# A minibinder against a DUF411 domain-containing protein

The binder covered a surface made largely of loops, with helical residues on one side and strand residues on the other, on a DUF411 domain-containing protein from Hyphomicrobiales. This surface mixed methionines, prolines and glycines with several acidic side chains. All structures and outcomes here were computed, and no statement about binding comes from an experiment.

Target sequence: MRRREFLFSVAAAGSIGLIGPARAANEKMIVYKDPNCGCCRAWAEAMKAAGFSVSTEEAVDLAALKGRYAIPAEMHGCHTAIVADYYVEGHVPLDAVTRLLAERPDIAGLAVPGMPEGSLGMGDHPRASYDVFAVNGDGSSTVYQTVRPKS

Starting binder, 66 residues: QRTLRDAYRASRRRLRRARPRLSRRKYEYVLRFMRFNYRRAISGRVTYSPEFFELMMRHYINYYLQ

The predicted pose of the binder on its target:
């Protein structure tokens, strides 16, 4: 174990209290968004709360940026995040981002097209239905994960 | 009562009004985006109310006008 996981055991012989979720380092994430986008801000805050080292970039031509990453027009969301050489386009749920970084597949990125009701940063919607796409380097895509109503 | 088709048509009109301020590439991207999301909405693959579909399209068009 790393030294941090046992810091409190020195004081009391136990290795508890200071050991949060095990991690080697915070993952850096850059979120490119419109300054006036509340749902984009809410998404970025959810990433920050999950432990990402988030910076935001608001002085950017989003259309040019999405073109630079070859994000297909059909896959465009309100914001574009970059983490570990992947793009994460739009309101991708936290568990999909976590899975992406755990698996590190040979893809260009993830996308949630548009801004579906109930997606991360869009408020609660019990009947939310949408897909998370894995987008390949050639622009083709597959469904990576689905979100469906729980009823 | 407003339908997804009404919301789509309203969004198409908004895009047409914005067209003089958009490059051809940006216009084509917004149109492809709108059609893709509309087809998914009417087929039940993604949940949108008509009002929320229009909100999304207004927001997205405004991104490309910057």
């Amino acid at each position: 174990m790393r030294r941090r996981e046992f810091l409190f055991s020195v004081a009391a012989a136990g290795s508890i209290g200071l050991i949060g979720p095990a991690r080697a380092a915070n993952e850096k994430m850059i979120v490119y968004k419109d300054p006036n986008c509340g749902c984009c801000r809410a998404w970025a805050e959810a990433m920050k709360a999950a432990g990402f080292s988030v910076s935001t970039e608001e002085a950017v031509d989003l259309a040019a940026l999405k073109g630079r990453y070859a994000i297909p027009a059909e896959m465009h969301g309100c914001h574009t995040a970059i983490v570990a050489d992947y793009y994460v386009e739009g309101h991708v749920p936290l568990d999909a981002v976590t899975r992406l970084l755990a698996e590190r597949p040979d893809i260009a990125g993830l996308a949630v097209p548009g801004m579906p009701e109930g997606s991360l940063g869009m408020g609660d919607h019990p009947r939310a239905s949408y897909d998370v796409f894995a987008v390949n380097g050639d622009g083709s895509s597959t469904v990576y994960q689905t979100v469906r109503p729980k009823s | 009562q407003r339908t997804l088709r009404d919301a789509y048509r309203a969004s198409r009109r908004r895009l047409r009004r914005a067209r003089p301020r958009l490059s051809r590439r940006k216009y084509e991207y917004v149109l492809r985006f709108m059609r893709f999301n509309y087809r998914r909405a009417i087929s039940g693959r993604v949940t949108y109310s008509p009002e929320f579909f229009e909100l999304m399209m207004r927001h997205y068009i405004n991104y490309y006008l910057q």

In the starting model, the binder's helix 2 lay along target residues A73 to H76 and reached D131 and F133. The following loop, binder residues 45 to 49, ran past the target's M115 to E117 and R127 to D131. Helix 3 crossed the target's M115 and extended toward L62 and A63. Each step edited the binder and was compared with the template, meaning the best design up to that point.

Step 1. S49->H was predicted to be deleterious. This loop residue hydrogen-bonded to the target's E117 through its own backbone, and histidine kept that bond. The contacts therefore did not explain the loss, although a ring may be harder to accommodate here than a small serine. The starting design remained the template.

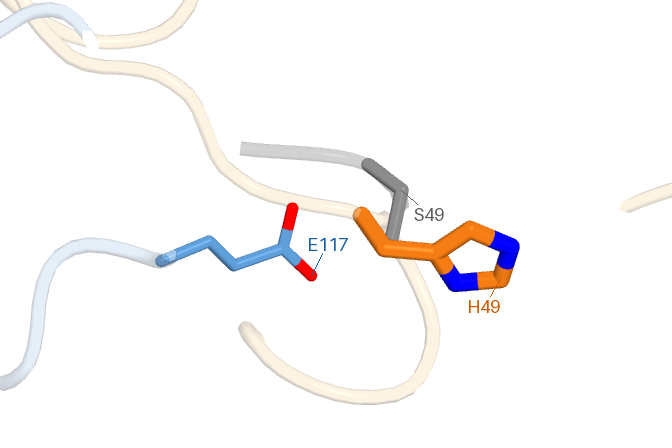
S49->H beside the target's E117, with the old side chain in gray, the new one in orange and target residues in blue. These views use one predicted model apiece and draw its polar contacts as dashes; the text goes by what most predictions agree on, which may be fewer bonds.

Step 2. H59->F was predicted to be neutral. In helix 3, histidine had rested against the target's M115, while phenylalanine also reached C37 and C78. A nonpolar ring suits such sulfur-containing neighbors, but the wider contact brought no clear computed advantage, and H59 stayed.

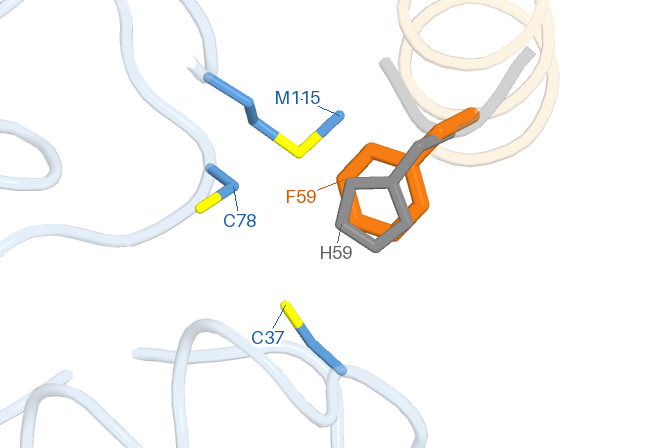
H59->F with target residues C37, C78 and M115.

Step 3. With R32->K, computed binding went down. The helix 2 arginine had touched the target's A73 and formed a salt bridge with E74; lysine kept only the A73 contact. The binder's R45 and Y64 also lost their polar links to the target's D131 and H76. Positive charge alone was apparently insufficient, perhaps because lysine lacks arginine's reach and broad hydrogen-bonding tip. The edit was dropped.

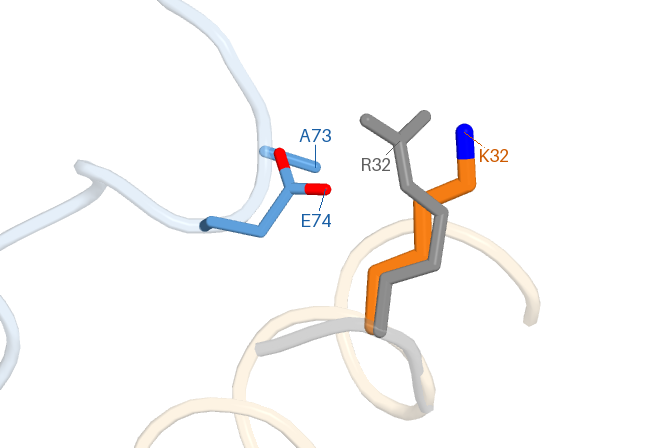
R32->K near the target's A73 and E74.

Step 4. R40->I gave a large predicted loss and was discarded. Arginine, in helix 2, had paired with the target's D131 and lain against F133. The variant could not be placed reliably on the target, so its contacts were unknown. A nonpolar, beta-branched side chain may suit neither the helix nor the nearby carboxylate.

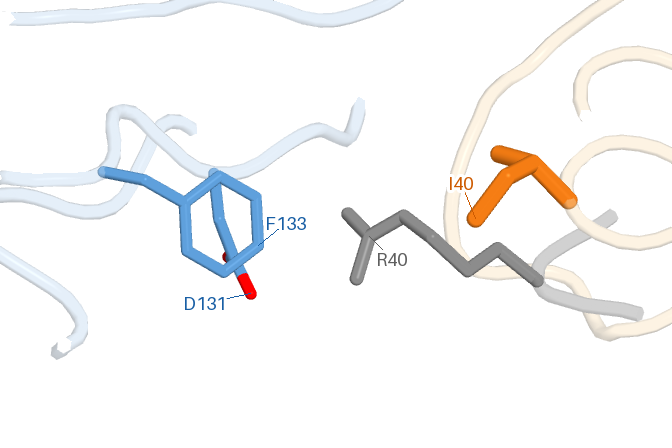
R40->I with the target's D131 and F133.

Step 5. T47->P was expected to hurt badly, and it was rejected. This loop threonine had hydrogen-bonded to the target's backbone at R127 and S129, including a main-chain pairing with S129. No dependable bound model emerged for the variant. Proline has neither a hydroxyl nor a backbone NH and restricts the shape of a loop, any of which could have undone this arrangement.

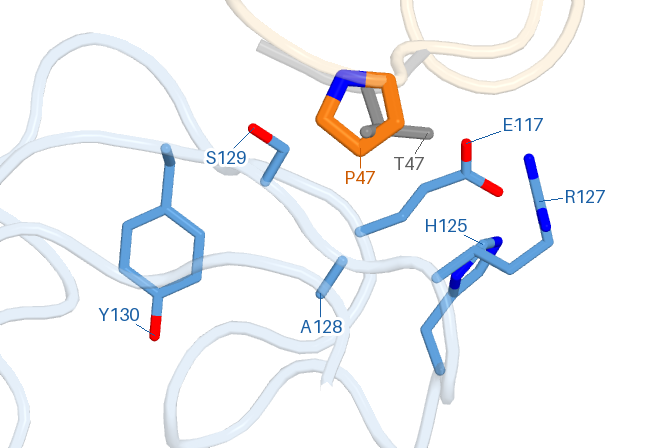
T47->P, with the variant laid onto the earlier design's pose, near target residues E117, H125 and R127 to Y130.

Step 6. Y64->F was computed to be unfavorable. Toward the end of helix 3, tyrosine had sat against the target's A63 and hydrogen-bonded to H76. Phenylalanine lost that bond and only grazed A63, and the salt bridges from the binder's R32 and R45 also disappeared. The hydroxyl probably helped to hold the ring in position, and Y64 was retained.

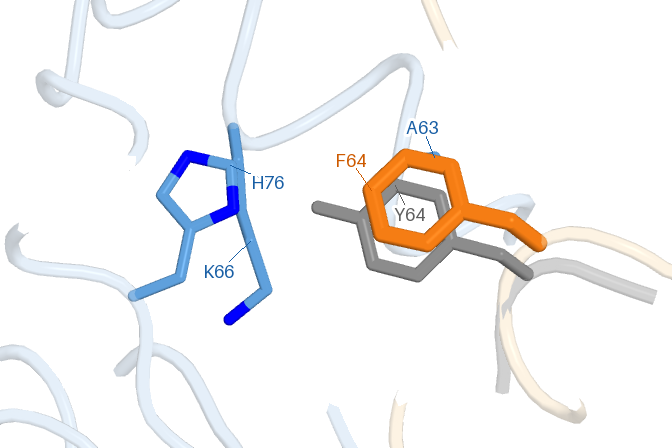
Y64->F among the target's A63, K66 and H76.

Step 7. R45->L left computed binding about where it was. The loop arginine had formed a salt bridge with the target's D131 but also sat close to the positively charged R148. Leucine gave up both interactions, and its backbone hydrogen-bonded to the target's S129 and Y130. The binder's T47 also gained a main-chain bond to the target's E117. These changes may have roughly cancelled, and the template was unchanged.

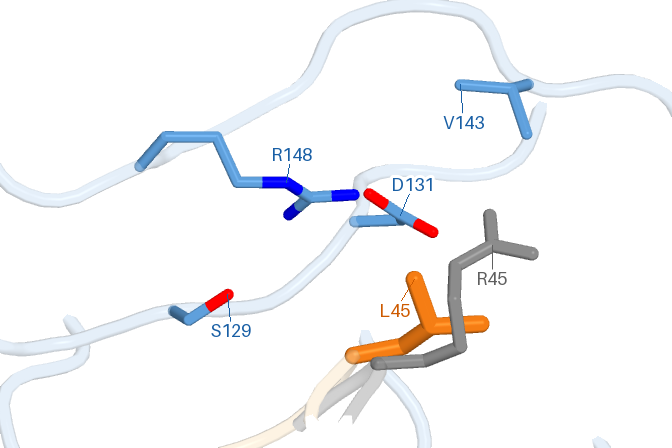
R45->L with target residues S129, D131, V143 and R148.

Step 8. R32->E produced a predicted loss and was not kept. Glutamate still touched the target's A73, but it put a negative charge beside E74, where arginine had made a salt bridge. Repulsion was a plausible contributor. Together with the lysine result, this suggested that the position preferred arginine's combination of shape and charge.

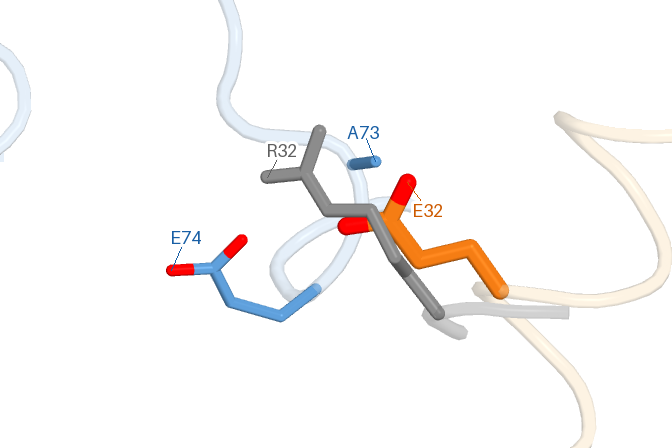
R32->E next to the target's A73 and E74.

Step 9. Y48->F was expected to hurt. Both rings lay against the target's M115 and P116, but only tyrosine could hydrogen-bond to the M115 backbone. Because the other contacts held, the missing hydroxyl was the likely cause: it had given a polar partner to a main-chain group in an otherwise nonpolar contact. Y48 stayed in the loop.

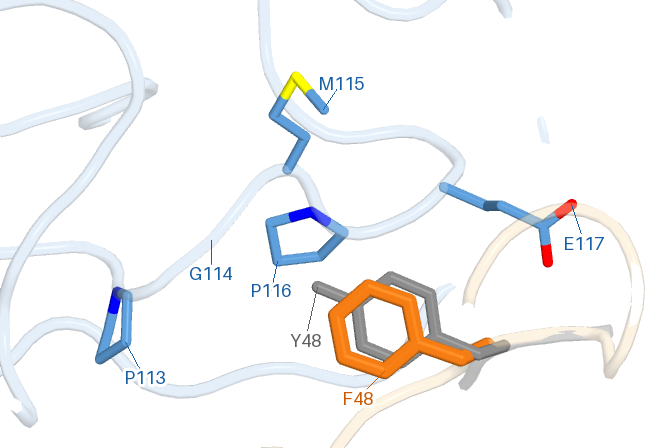
Y48->F against the target segment from P113 to E117.

Step 10. Computed binding fell with F36->Q, which was set aside. The helix 2 phenylalanine had spanned the target's E74, M75, P113 and F133, whereas glutamine reached only E74. The binder's R32 and R40 lost their salt bridges too, and new contacts at its T47 and H59 did not compensate. A flexible polar amide was probably a poor substitute for a broad ring on this mostly nonpolar patch.

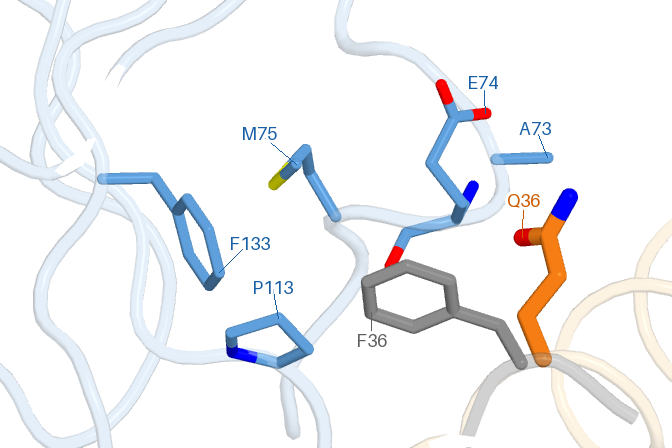
F36->Q with the target's A73, E74, M75, P113 and F133.

Step 11. F33->I was predicted to be beneficial and became the template. Phenylalanine had touched the target's H76 and G114, while isoleucine touched H76 alone. Along helix 2, Y29 gained a hydrogen bond to the target's H76, R40 gained one to the E74 backbone, and F36 exchanged its P113 contact for A73. Meanwhile Y29 left A73, and R32 lost its salt bridge. The smaller side chain may have let the helix settle differently, though these mixed changes offered no single explanation.

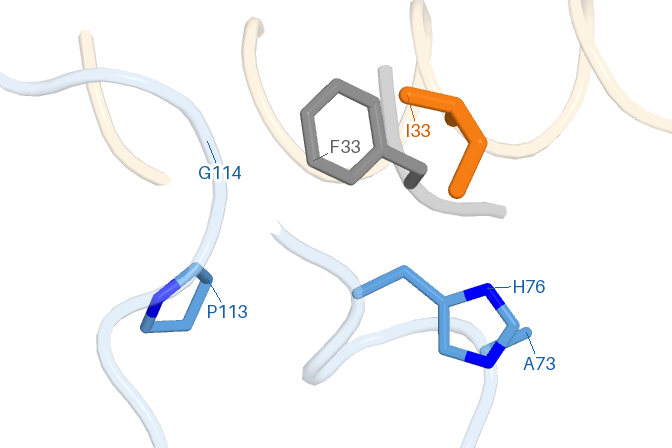
F33->I near target residues A73, H76, P113 and G114.

Step 12. S49->Y was predicted to be strongly deleterious, and the template stood. In that template, serine made only marginal contact with the target's E117, yet the tyrosine variant yielded no trustworthy bound arrangement. As with histidine, a ring had replaced a small residue just ahead of helix 3. Limited room, or a role for serine in shaping the loop, would fit both results.

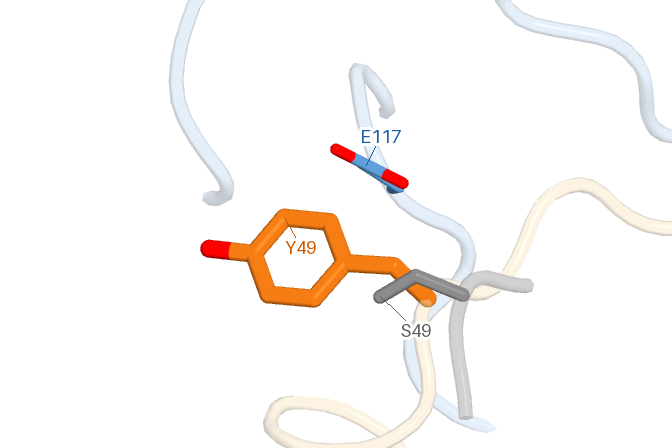
S49->Y beside the target's E117.

Step 13. F36->T brought a large predicted loss and was rejected. Phenylalanine now lay against the target's A73 and E74, and threonine retained only E74. That modest change in contacts did not account for the size of the loss. Like glutamine, threonine offered much less nonpolar surface, and its beta-branching may also have destabilized helix 2.

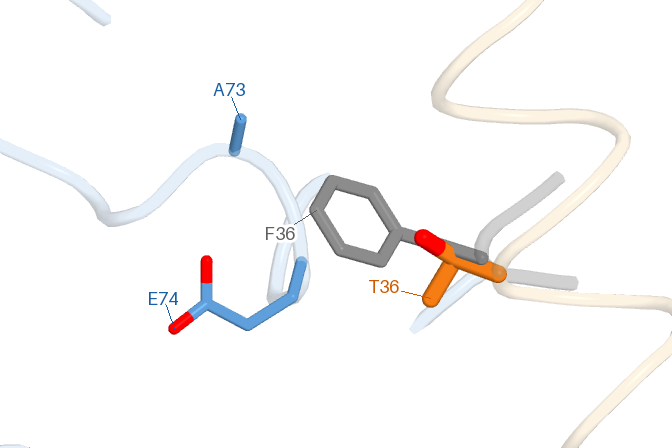
F36->T with the target's A73 and E74.

Step 14. Y63->M was computed to be favorable and was carried forward alongside I33. The helix 3 tyrosine had contacted the target's D34 and L62 and hydrogen-bonded to the backbone of V60 and L62. Methionine gave up those bonds, stayed against D34 and reached C78, while the binder's Y60 gained contact with the target's G77 and G114. A flexible nonpolar chain may have fitted the space near the cysteine better and allowed the helix to sit closer.

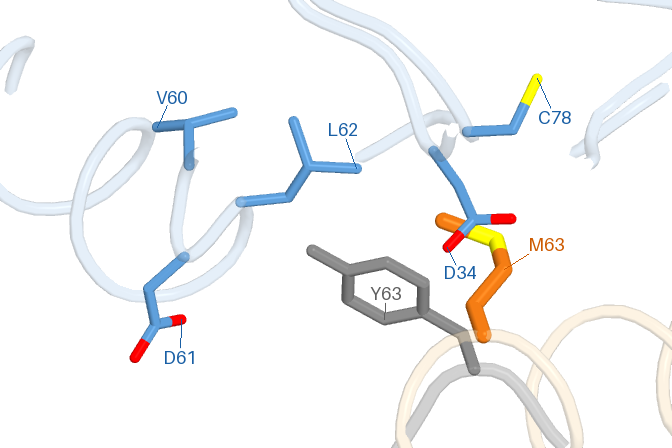
Y63->M among target residues D34, V60, D61, L62 and C78.

Step 15. Y48->F, now on the template carrying I33 and M63, again lowered computed binding. The ring stayed against the target's M115 and P116 but lost its hydrogen bond to the M115 backbone. New bonds from the binder's R45 and T47 to the target's S129 and R127 did not offset this. The same result in a different background strengthened the case for the hydroxyl, and Y48 was kept.

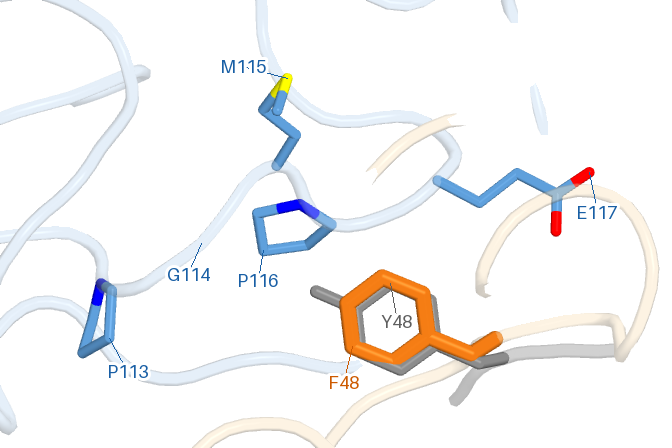
Y48->F on the later template, with the target's P113 to E117.

Step 16. R40->N was predicted to be neutral and was not adopted. In this template, arginine hydrogen-bonded to the target's E74 backbone and touched P113, while asparagine merely brushed P113. Arginine was therefore not essential here. The contrast with isoleucine could reflect a tolerance for polar side chains without beta-branching, but the two edits were made on different templates.

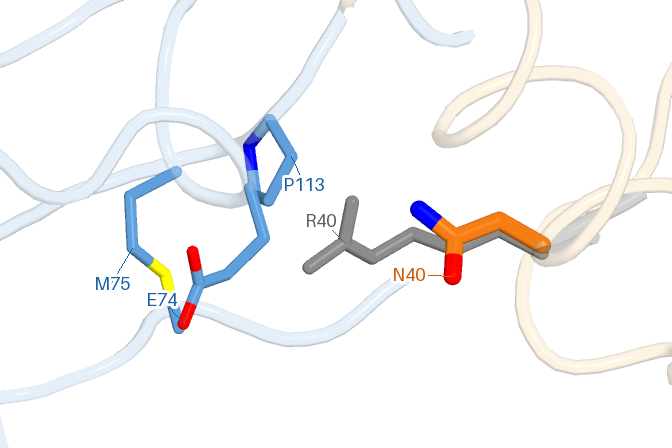
R40->N near the target's E74, M75 and P113.

Step 17. F52->S made no clear difference to computed binding. Early in helix 3, phenylalanine had lain against the target's E117 and M122; serine lost M122 but hydrogen-bonded to E117. Helix 2 contacts also rearranged, with K26 meeting the target's A63, and Y29 and R32 meeting A73. A polar bond may have made up for the lost nonpolar contact. F52 remained.

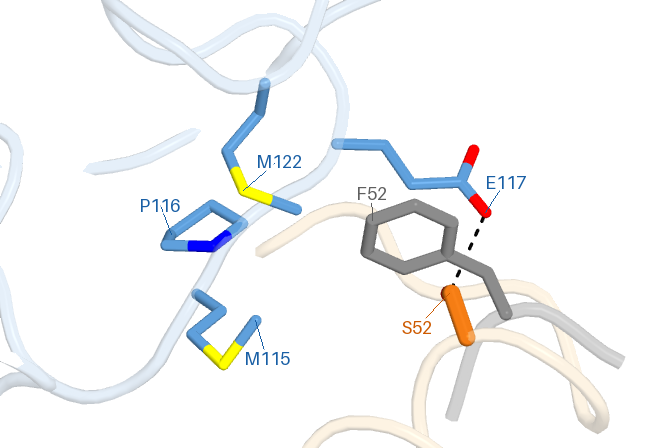
F52->S with target residues M115, P116, E117 and M122.

Step 18. Y60->F gave a predicted gain and joined the template. The helix 3 tyrosine had contacted the target's G77, G114 and M115 and hydrogen-bonded to the G77 backbone. Phenylalanine lost the bond, kept those contacts and added H76. Helix 2 rearranged much as it had with the neutral F52->S, so that shift alone was unlikely to explain the gain. Without a hydroxyl to accommodate, the ring may have fitted more snugly against the glycines.

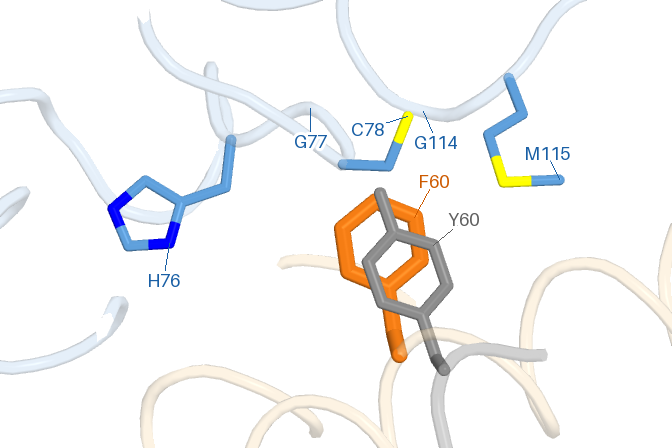
Y60->F against the target's H76, G77, C78, G114 and M115.

The best design overall carried F33->I + Y63->M + Y60->F. Its predicted binding was far better than that of the starting design, and its interface was modelled with confidence.

Final binder: QRTLRDAYRASRRRLRRARPRLSRRKYEYVLRIMRFNYRRAISGRVTYSPEFFELMMRHFINMYLQ

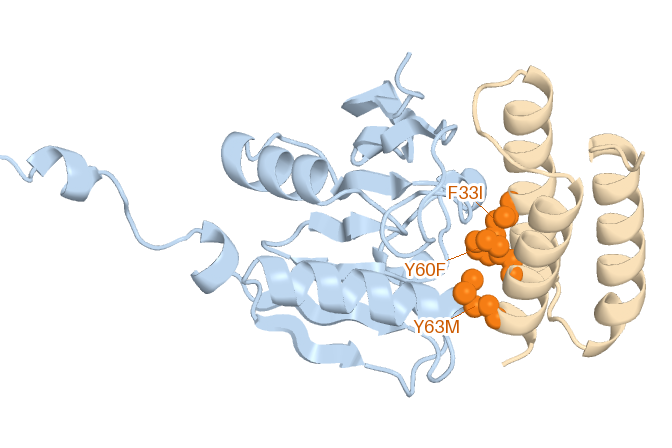
The final complex, with the target in pale blue, the binder in pale orange and the side chains that differ from the start as orange spheres.

On this target, the predictions favored nonpolar side chains of the right size around the target's H76 to C78, G114 and M115. Isoleucine at binder position 33, phenylalanine at 60 and methionine at 63 each outperformed a larger aromatic residue. Position 36 favored keeping its broad ring, which lay on the target's E74, M75 and P113 in the final model.

Tyrosine was preferred at binder positions 48 and 64, where it hydrogen-bonded to the target's M115 backbone and to H76. Position 60 showed that not every modelled hydrogen bond was worth keeping. In the loop, the predictions also favored threonine at 47, bonded to the target's R127 and S129 backbone, and a small serine at 49. Arginine was the best residue tried at 32, opposite the target's E74. R40 paired with the target's D131 in the final model, although asparagine had been tolerated there, as had single replacements at binder positions 45, 52 and 59.

The predictions argued against proline at binder position 47, rings at 49, isoleucine at 40, smaller polar residues at 36, lysine or glutamate at 32, and removal of the hydroxyl at 48 or 64.